# Side-chain swaps in a minibinder for a Nitrososphaera protein

The target is a Nitrososphaera protein of the polyketide cyclase / dehydrase and lipid transport family, possibly a single domain of it: MSKEPRKVIVKTLTTSKDVHGAFTYFEDMKNLEAGGAIKSLVKTGDGGWWSGDTPAGKARIRHTLVSKEHGILDHVFAGQGITWDVYVRIVPNNGGATVSWTFVRPNGMTDGQFEEQLKAFDTEIENWERDLEK

The starting design is a 68-residue minibinder: SSSEEDRREAIRIFVLVWAFYMAYAKNPKGLRKHIRLVRSLARETSNPKIRESLLEIAERYQRELEAQ

Computed backbone of the complex, before any changes:
């Protein structure tokens, strides 16, 4: 039923980098390639959109709500029949930072598909965490 | 509608292909399996846009395999 709230999953990454360092890292779209899934990210020249190659085909990504002051770095992923708004918060954590992604299951995806996709996202988080710490 | 059915097929394929890649395509053997999966899906779909997309994915990963 398209009018009902859909399942939410929250994923986190904790780093020794402070909020500014973590924010700067994820604000740079090219750093997303370190996750190991999306590649060849390039600006499209239109409205802040970047285009890239994912394992499942081409997609576009754009930051939506951004506030360095409040640690907000939301984005939208668009491609392959999916438009997926993701809500990202970066908070201080004892000298470092924790990044949280709040994922609302996209319309048209089952709960099982959603869970499976976010298992794949766990691999990207591990790779970004490693890249951040080097 | 048929466009919603097409969208649901695209989403199913998206999740399957992405999950398989992240789990298994870390070496040449796994990448060959991934390419076979993608080509099999391309043969099975009745949607020409989905087929074209899957064939492009297979070609990209074939080039990746050959670069290793």

The target site combines nonpolar side chains, including Phe77, Ile82 and Met109, with a loop running through Pro55 and Ala56 and polar residues such as Lys39 and Gln80. The binder initially meets this surface with its first and third helices. All structures, and all verdicts on whether a swap helps, harms or leaves binding alone, come from computation rather than measurement. Each mutant is compared with the parent sequence, the best design up to that point.

## 1. I11W

With I11W, the modelled interaction gets much weaker. In the binder's first helix, Ile11 rests against the target's Ile82, Gly108 and Met109. Tryptophan keeps these partners and adds a hydrogen bond to the backbone of target Gln80. However, binder Arg7 loses its hydrogen bonds to the target backbone at Gly81 and Asn107, and binder Phe14 leaves target Phe77. The bulky ring probably displaces its neighbours, costing more than its new bond repays.

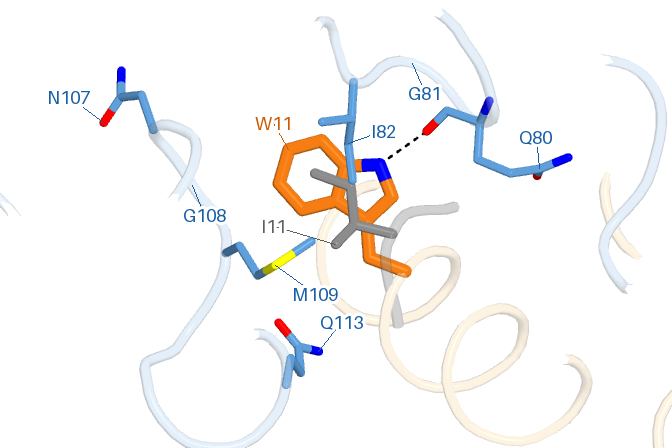
The I11W swap near target Gln80, Ile82, Gly108 and Met109, with the old side chain in gray, the new one in orange and target residues in blue. These views use one predicted model apiece and draw its polar contacts as dashes; only those that persist from model to model count as bonds in the text.

## 2. S46K

S46K leaves the modelled interaction essentially unchanged. Position 46 lies in a binder loop, where neither serine nor lysine makes lasting contact with the target. The added charge appears to have no partner, and the parent sequence stays.

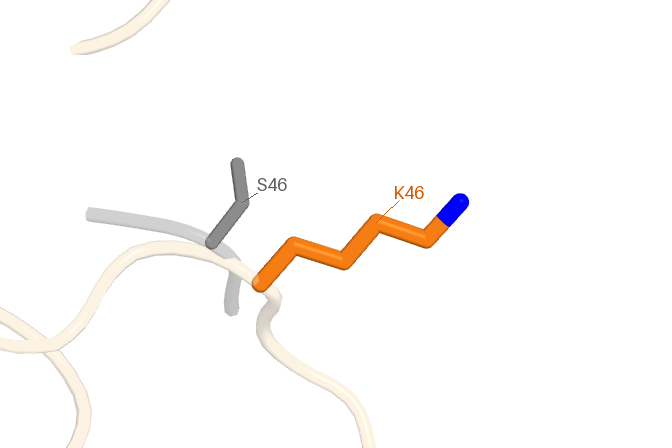
The S46K swap, with no target residue near enough to draw.

## 3. A10S

The modelled interaction holds steady with A10S. Ala10, in the binder's first helix, only grazes target Gln80, and serine does the same. A small hydroxyl group seems tolerable at this margin, but the swap is not kept.

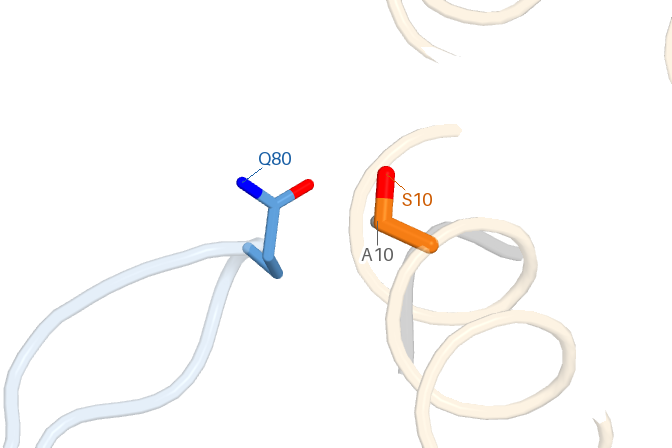
The A10S swap beside target Gln80.

## 4. A67S

A67S also makes no real difference to the modelled interaction. At the end of the binder's third helix, neither side chain engages the target consistently, so the extra polarity has little to act on.

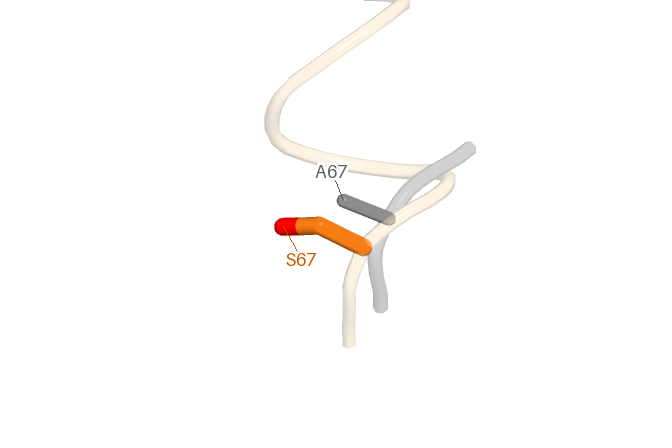
The A67S swap, with no target residue in drawing range.

## 5. E64D

After E64D, the modelled interaction is about as strong as before. Glu64, in the binder's third helix, forms a salt bridge with target Lys39. Aspartate has the same charge but is one carbon shorter, and the bridge disappears. This suggests that the pair contributes little, as is common when water competes for charged groups. Glu64 stays.

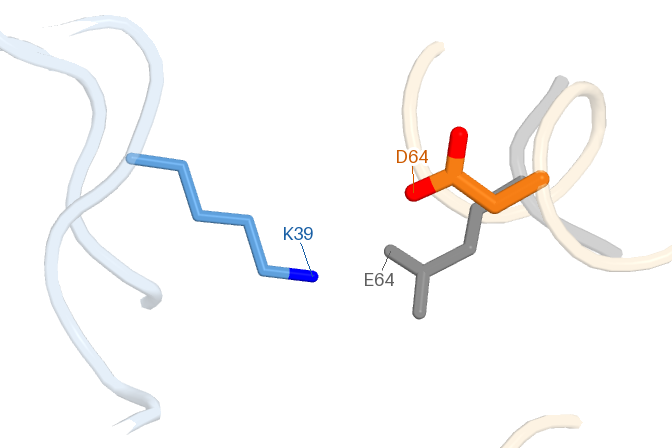
The E64D swap beside target Lys39.

## 6. F14M

F14M makes the modelled interaction weaker. From the binder's first helix, Phe14 reaches the target's Ala56, Phe77, Gln80, Ile82 and Gln117. Methionine loses Phe77 and Gln117, and binder Trp18 also parts from Phe77, although binder Val17 gains a contact with target Pro55. A flexible nonpolar chain seems a poor substitute for the broad ring in this aromatic cluster.

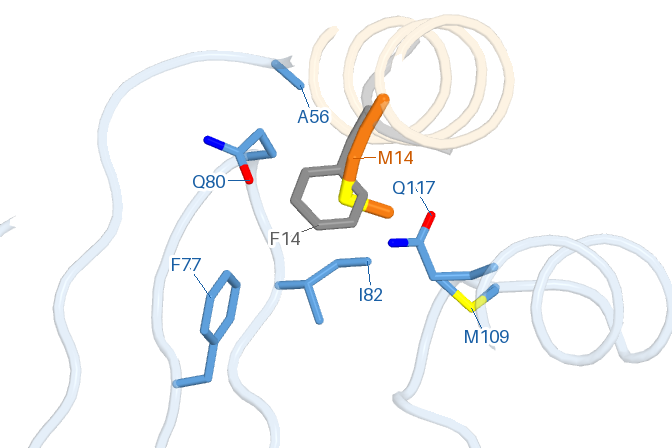
The F14M swap among target Ala56, Phe77, Gln80, Ile82 and Gln117.

## 7. S53N

With S53N, the modelled interaction gets stronger. Ser53, in the binder's third helix, only brushes target Gln80. Asparagine hydrogen bonds both to that residue and to the backbone of target Ala56. Its amide reaches farther than a hydroxyl and can donate and accept at once, which plausibly lets it link these separate parts of the site. This mutant becomes the parent sequence.

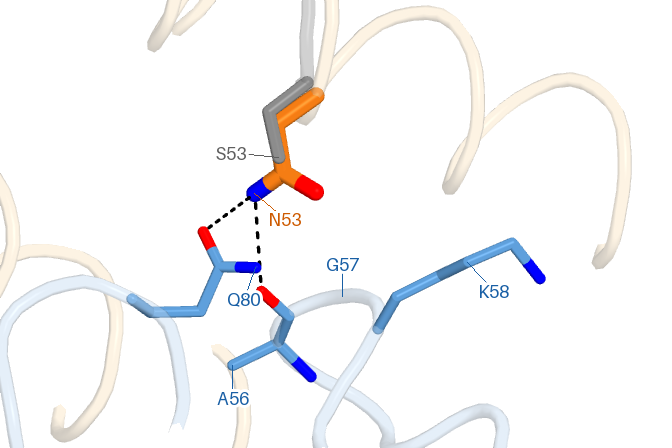
The S53N swap near target Ala56, Gly57, Lys58 and Gln80.

## 8. H34Y

H34Y strengthens the modelled interaction. His34, in the binder's second helix, has no lasting hold on the target. The longer tyrosine lies against target Pro55 and hydrogen bonds to its backbone, while binder Val17 comes into contact with target Ala56. Aromatic rings pair well with proline, and combining that fit with a polar bond likely explains the gain. The parent sequence now carries S53N/H34Y.

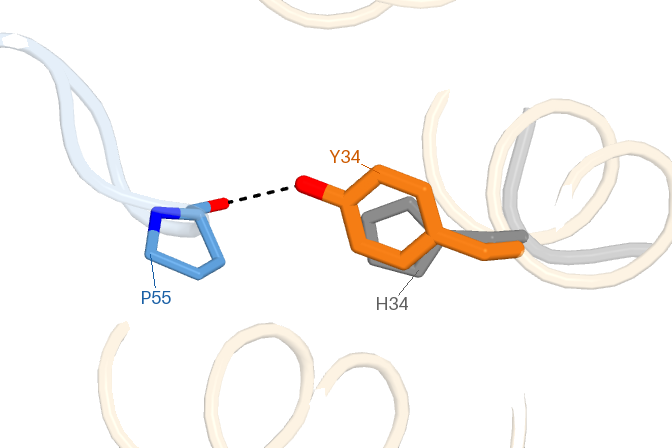
The H34Y swap beside target Pro55.

## 9. F14K

The modelled interaction becomes much weaker with F14K. Of the target residues that surround binder Phe14, lysine retains only Ala56 and Ile82, and binder Trp18 again loses target Phe77. Besides removing the ring, the swap puts a charge in largely nonpolar surroundings, where shedding its water is probably costly.

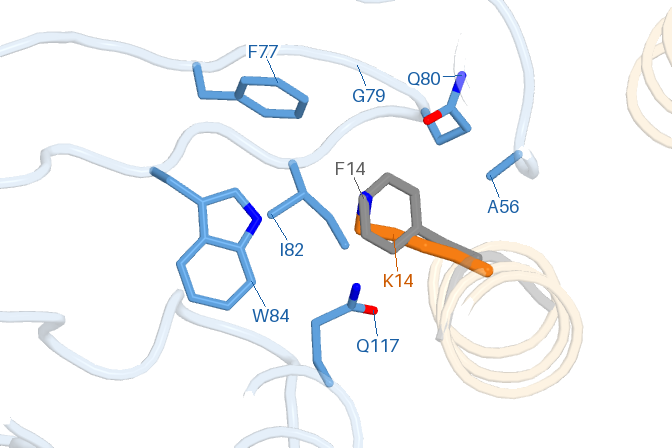
The F14K swap among target Ala56, Phe77, Gln80, Ile82 and Gln117.

## 10. A19T

A19T has little effect on the modelled interaction. Alanine and threonine at this position in the binder's first helix both touch target Glu116, although binder Val15 loses that contact in the mutant. There seems to be room for a slightly larger residue but no reward, so Ala19 stays.

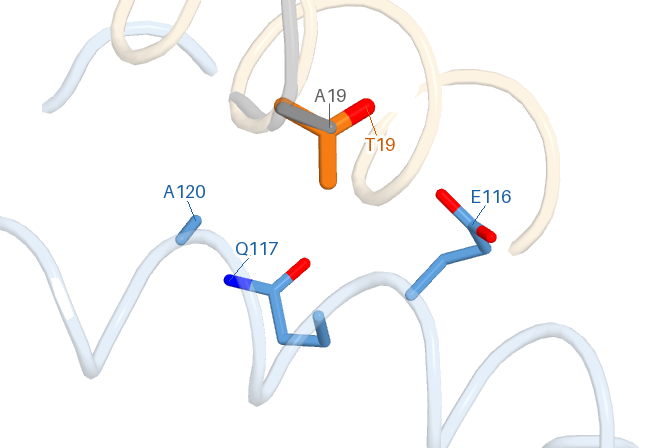
The A19T swap near target Glu116, Gln117 and Ala120.

## 11. A10S

Made in the current parent sequence, A10S again leaves the modelled interaction level. This time the binder's serine hydrogen bonds to the backbone of target Gln80, which alanine only skims. The bond may simply replace one made with water, and the swap is not carried forward.

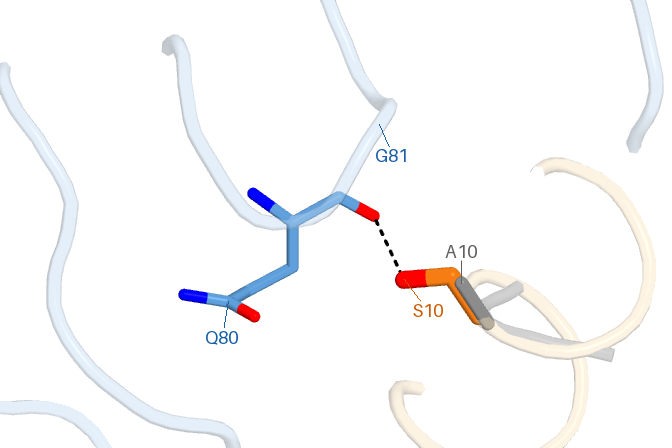
The A10S swap near target Gln80 and Gly81.

## 12. F14M

In the S53N/H34Y background, F14M makes the modelled interaction much weaker. Methionine again misses the target's Phe77 and Gln117, and binder Trp18 loses Phe77. In addition, binder Ala19 leaves target Glu116, and binder Tyr21 loses its hydrogen bond to target Lys39. New contacts from binder Trp18 to target Ala120 and from binder Ile57 to target Pro55 do not compensate. Changes this widespread suggest that Phe14 helps seat the whole first helix.

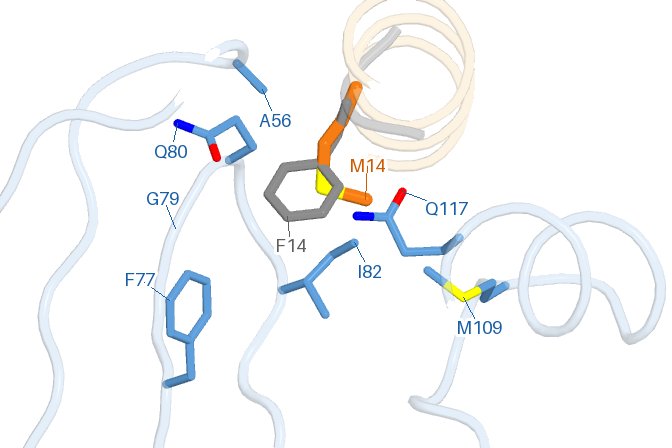
The F14M swap near target Ala56, Phe77, Gln80, Ile82 and Gln117.

## 13. I11V

I11V preserves the modelled interaction. Valine still touches the target's Ile82 and Met109 but no longer reaches Gly108, and binder Arg7 loses its bond to the backbone of target Gly81. Taken with I11W, this suggests that the position tolerates a little trimming better than a large increase in bulk. Ile11 is retained.

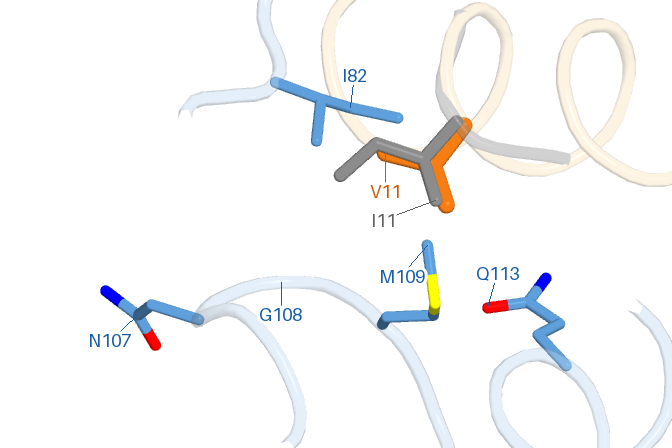
The I11V swap near target Ile82, Gly108 and Met109.

## 14. Y21I

With Y21I, the modelled interaction weakens sharply. Tyr21, in the binder's first helix, lies against target Pro55 and hydrogen bonds to target Lys39. Isoleucine still touches the proline but cannot make the bond, and binder Tyr34 loses its close packing with Pro55. Tyr21 may therefore both grip the target and support the other tyrosine.

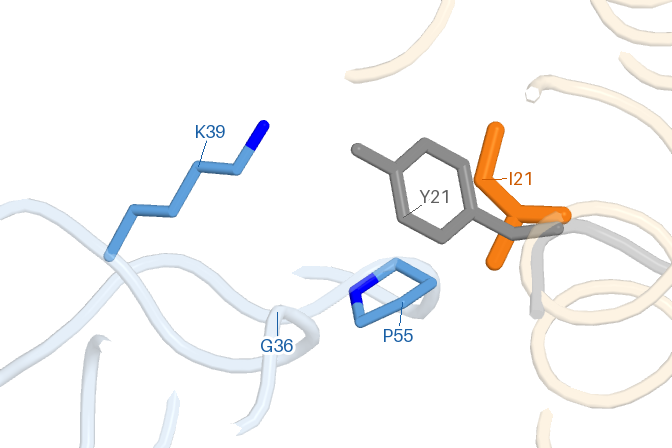
The Y21I swap near target Gly36, Lys39 and Pro55.

## 15. Y21S

Y21S weakens the modelled interaction too, though less severely. Serine touches target Pro55, but its hydroxyl seems too short in reach to bond with Lys39. Binder Tyr34 again loses its packing with the proline, and binder Met22 leaves the target's Gly36 and Ala37, while binder Trp18 gains target Ala120. Both swaps point to a need for tyrosine's ring and distant hydroxyl, but the contacts do not explain why isoleucine fares worse.

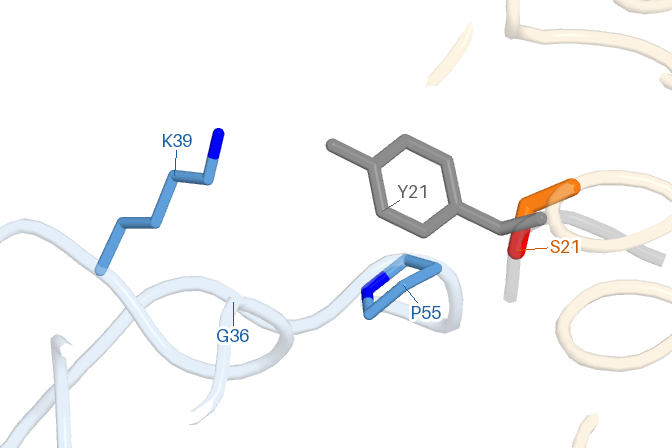
The Y21S swap near target Gly36, Lys39 and Pro55.

## 16. I57L

The modelled interaction stays much the same with I57L. In the binder's third helix, isoleucine covers the target's Ala56 and Gly57, whereas leucine covers Pro55 and Ala56. The isomers appear to trade one patch of the loop for a comparable one, and the parent sequence stands.

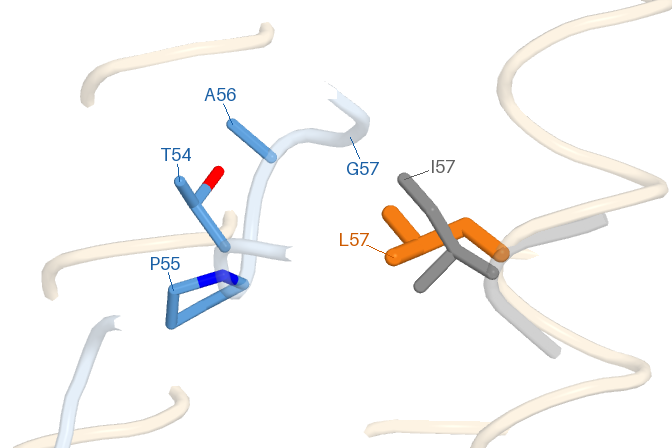
The I57L swap beside target Thr54, Pro55, Ala56 and Gly57.

## What the target wants from a binder

The best design is S53N/H34Y, whose modelled interaction is much stronger than that of the starting design: SSSEEDRREAIRIFVLVWAFYMAYAKNPKGLRKYIRLVRSLARETSNPKIRENLLEIAERYQRELEAQ

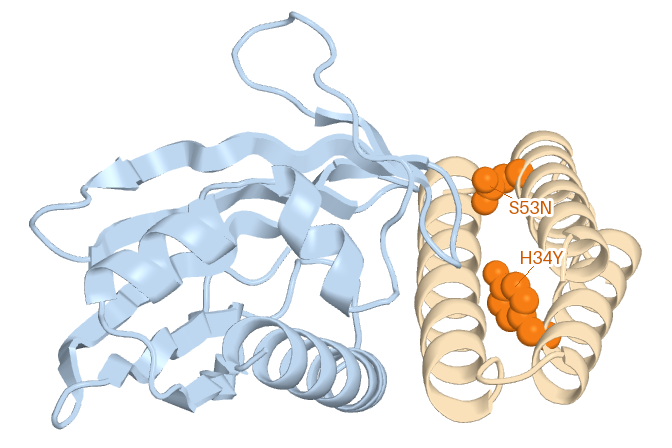
The final complex, with the target in pale blue, the binder in pale orange and the side chains changed by S53N/H34Y as orange spheres.

The predictions favor an aromatic core on the binder's first helix, with Phe14 and Trp18 meeting target Phe77. Beside it, position 11 suits a compact nonpolar residue, isoleucine or valine, against the target's Ile82 and Met109. Binder Arg7, Trp18, Met22, Arg60 and Tyr61 also contact the target, but none is swapped here, so their requirements remain untested.

Around the target's Pro55 loop, the predictions favor side chains long enough to reach a polar partner. Binder Tyr21 covers the proline and bonds to target Lys39, binder Tyr34 meets both the proline and its backbone, and binder Asn53 links the target's Ala56 and Gln80. Either isoleucine or leucine serves at binder position 57.

The swaps to avoid, by these predictions, are tryptophan at binder position 11, methionine or lysine at 14, and isoleucine or serine at 21. Those tried at positions 10, 19, 46, 64 and 67 matter little, even when a hydrogen bond appears or a salt bridge vanishes. A new contact seems most useful when it adds to the hold on the Pro55 loop and leaves the aromatic core in place.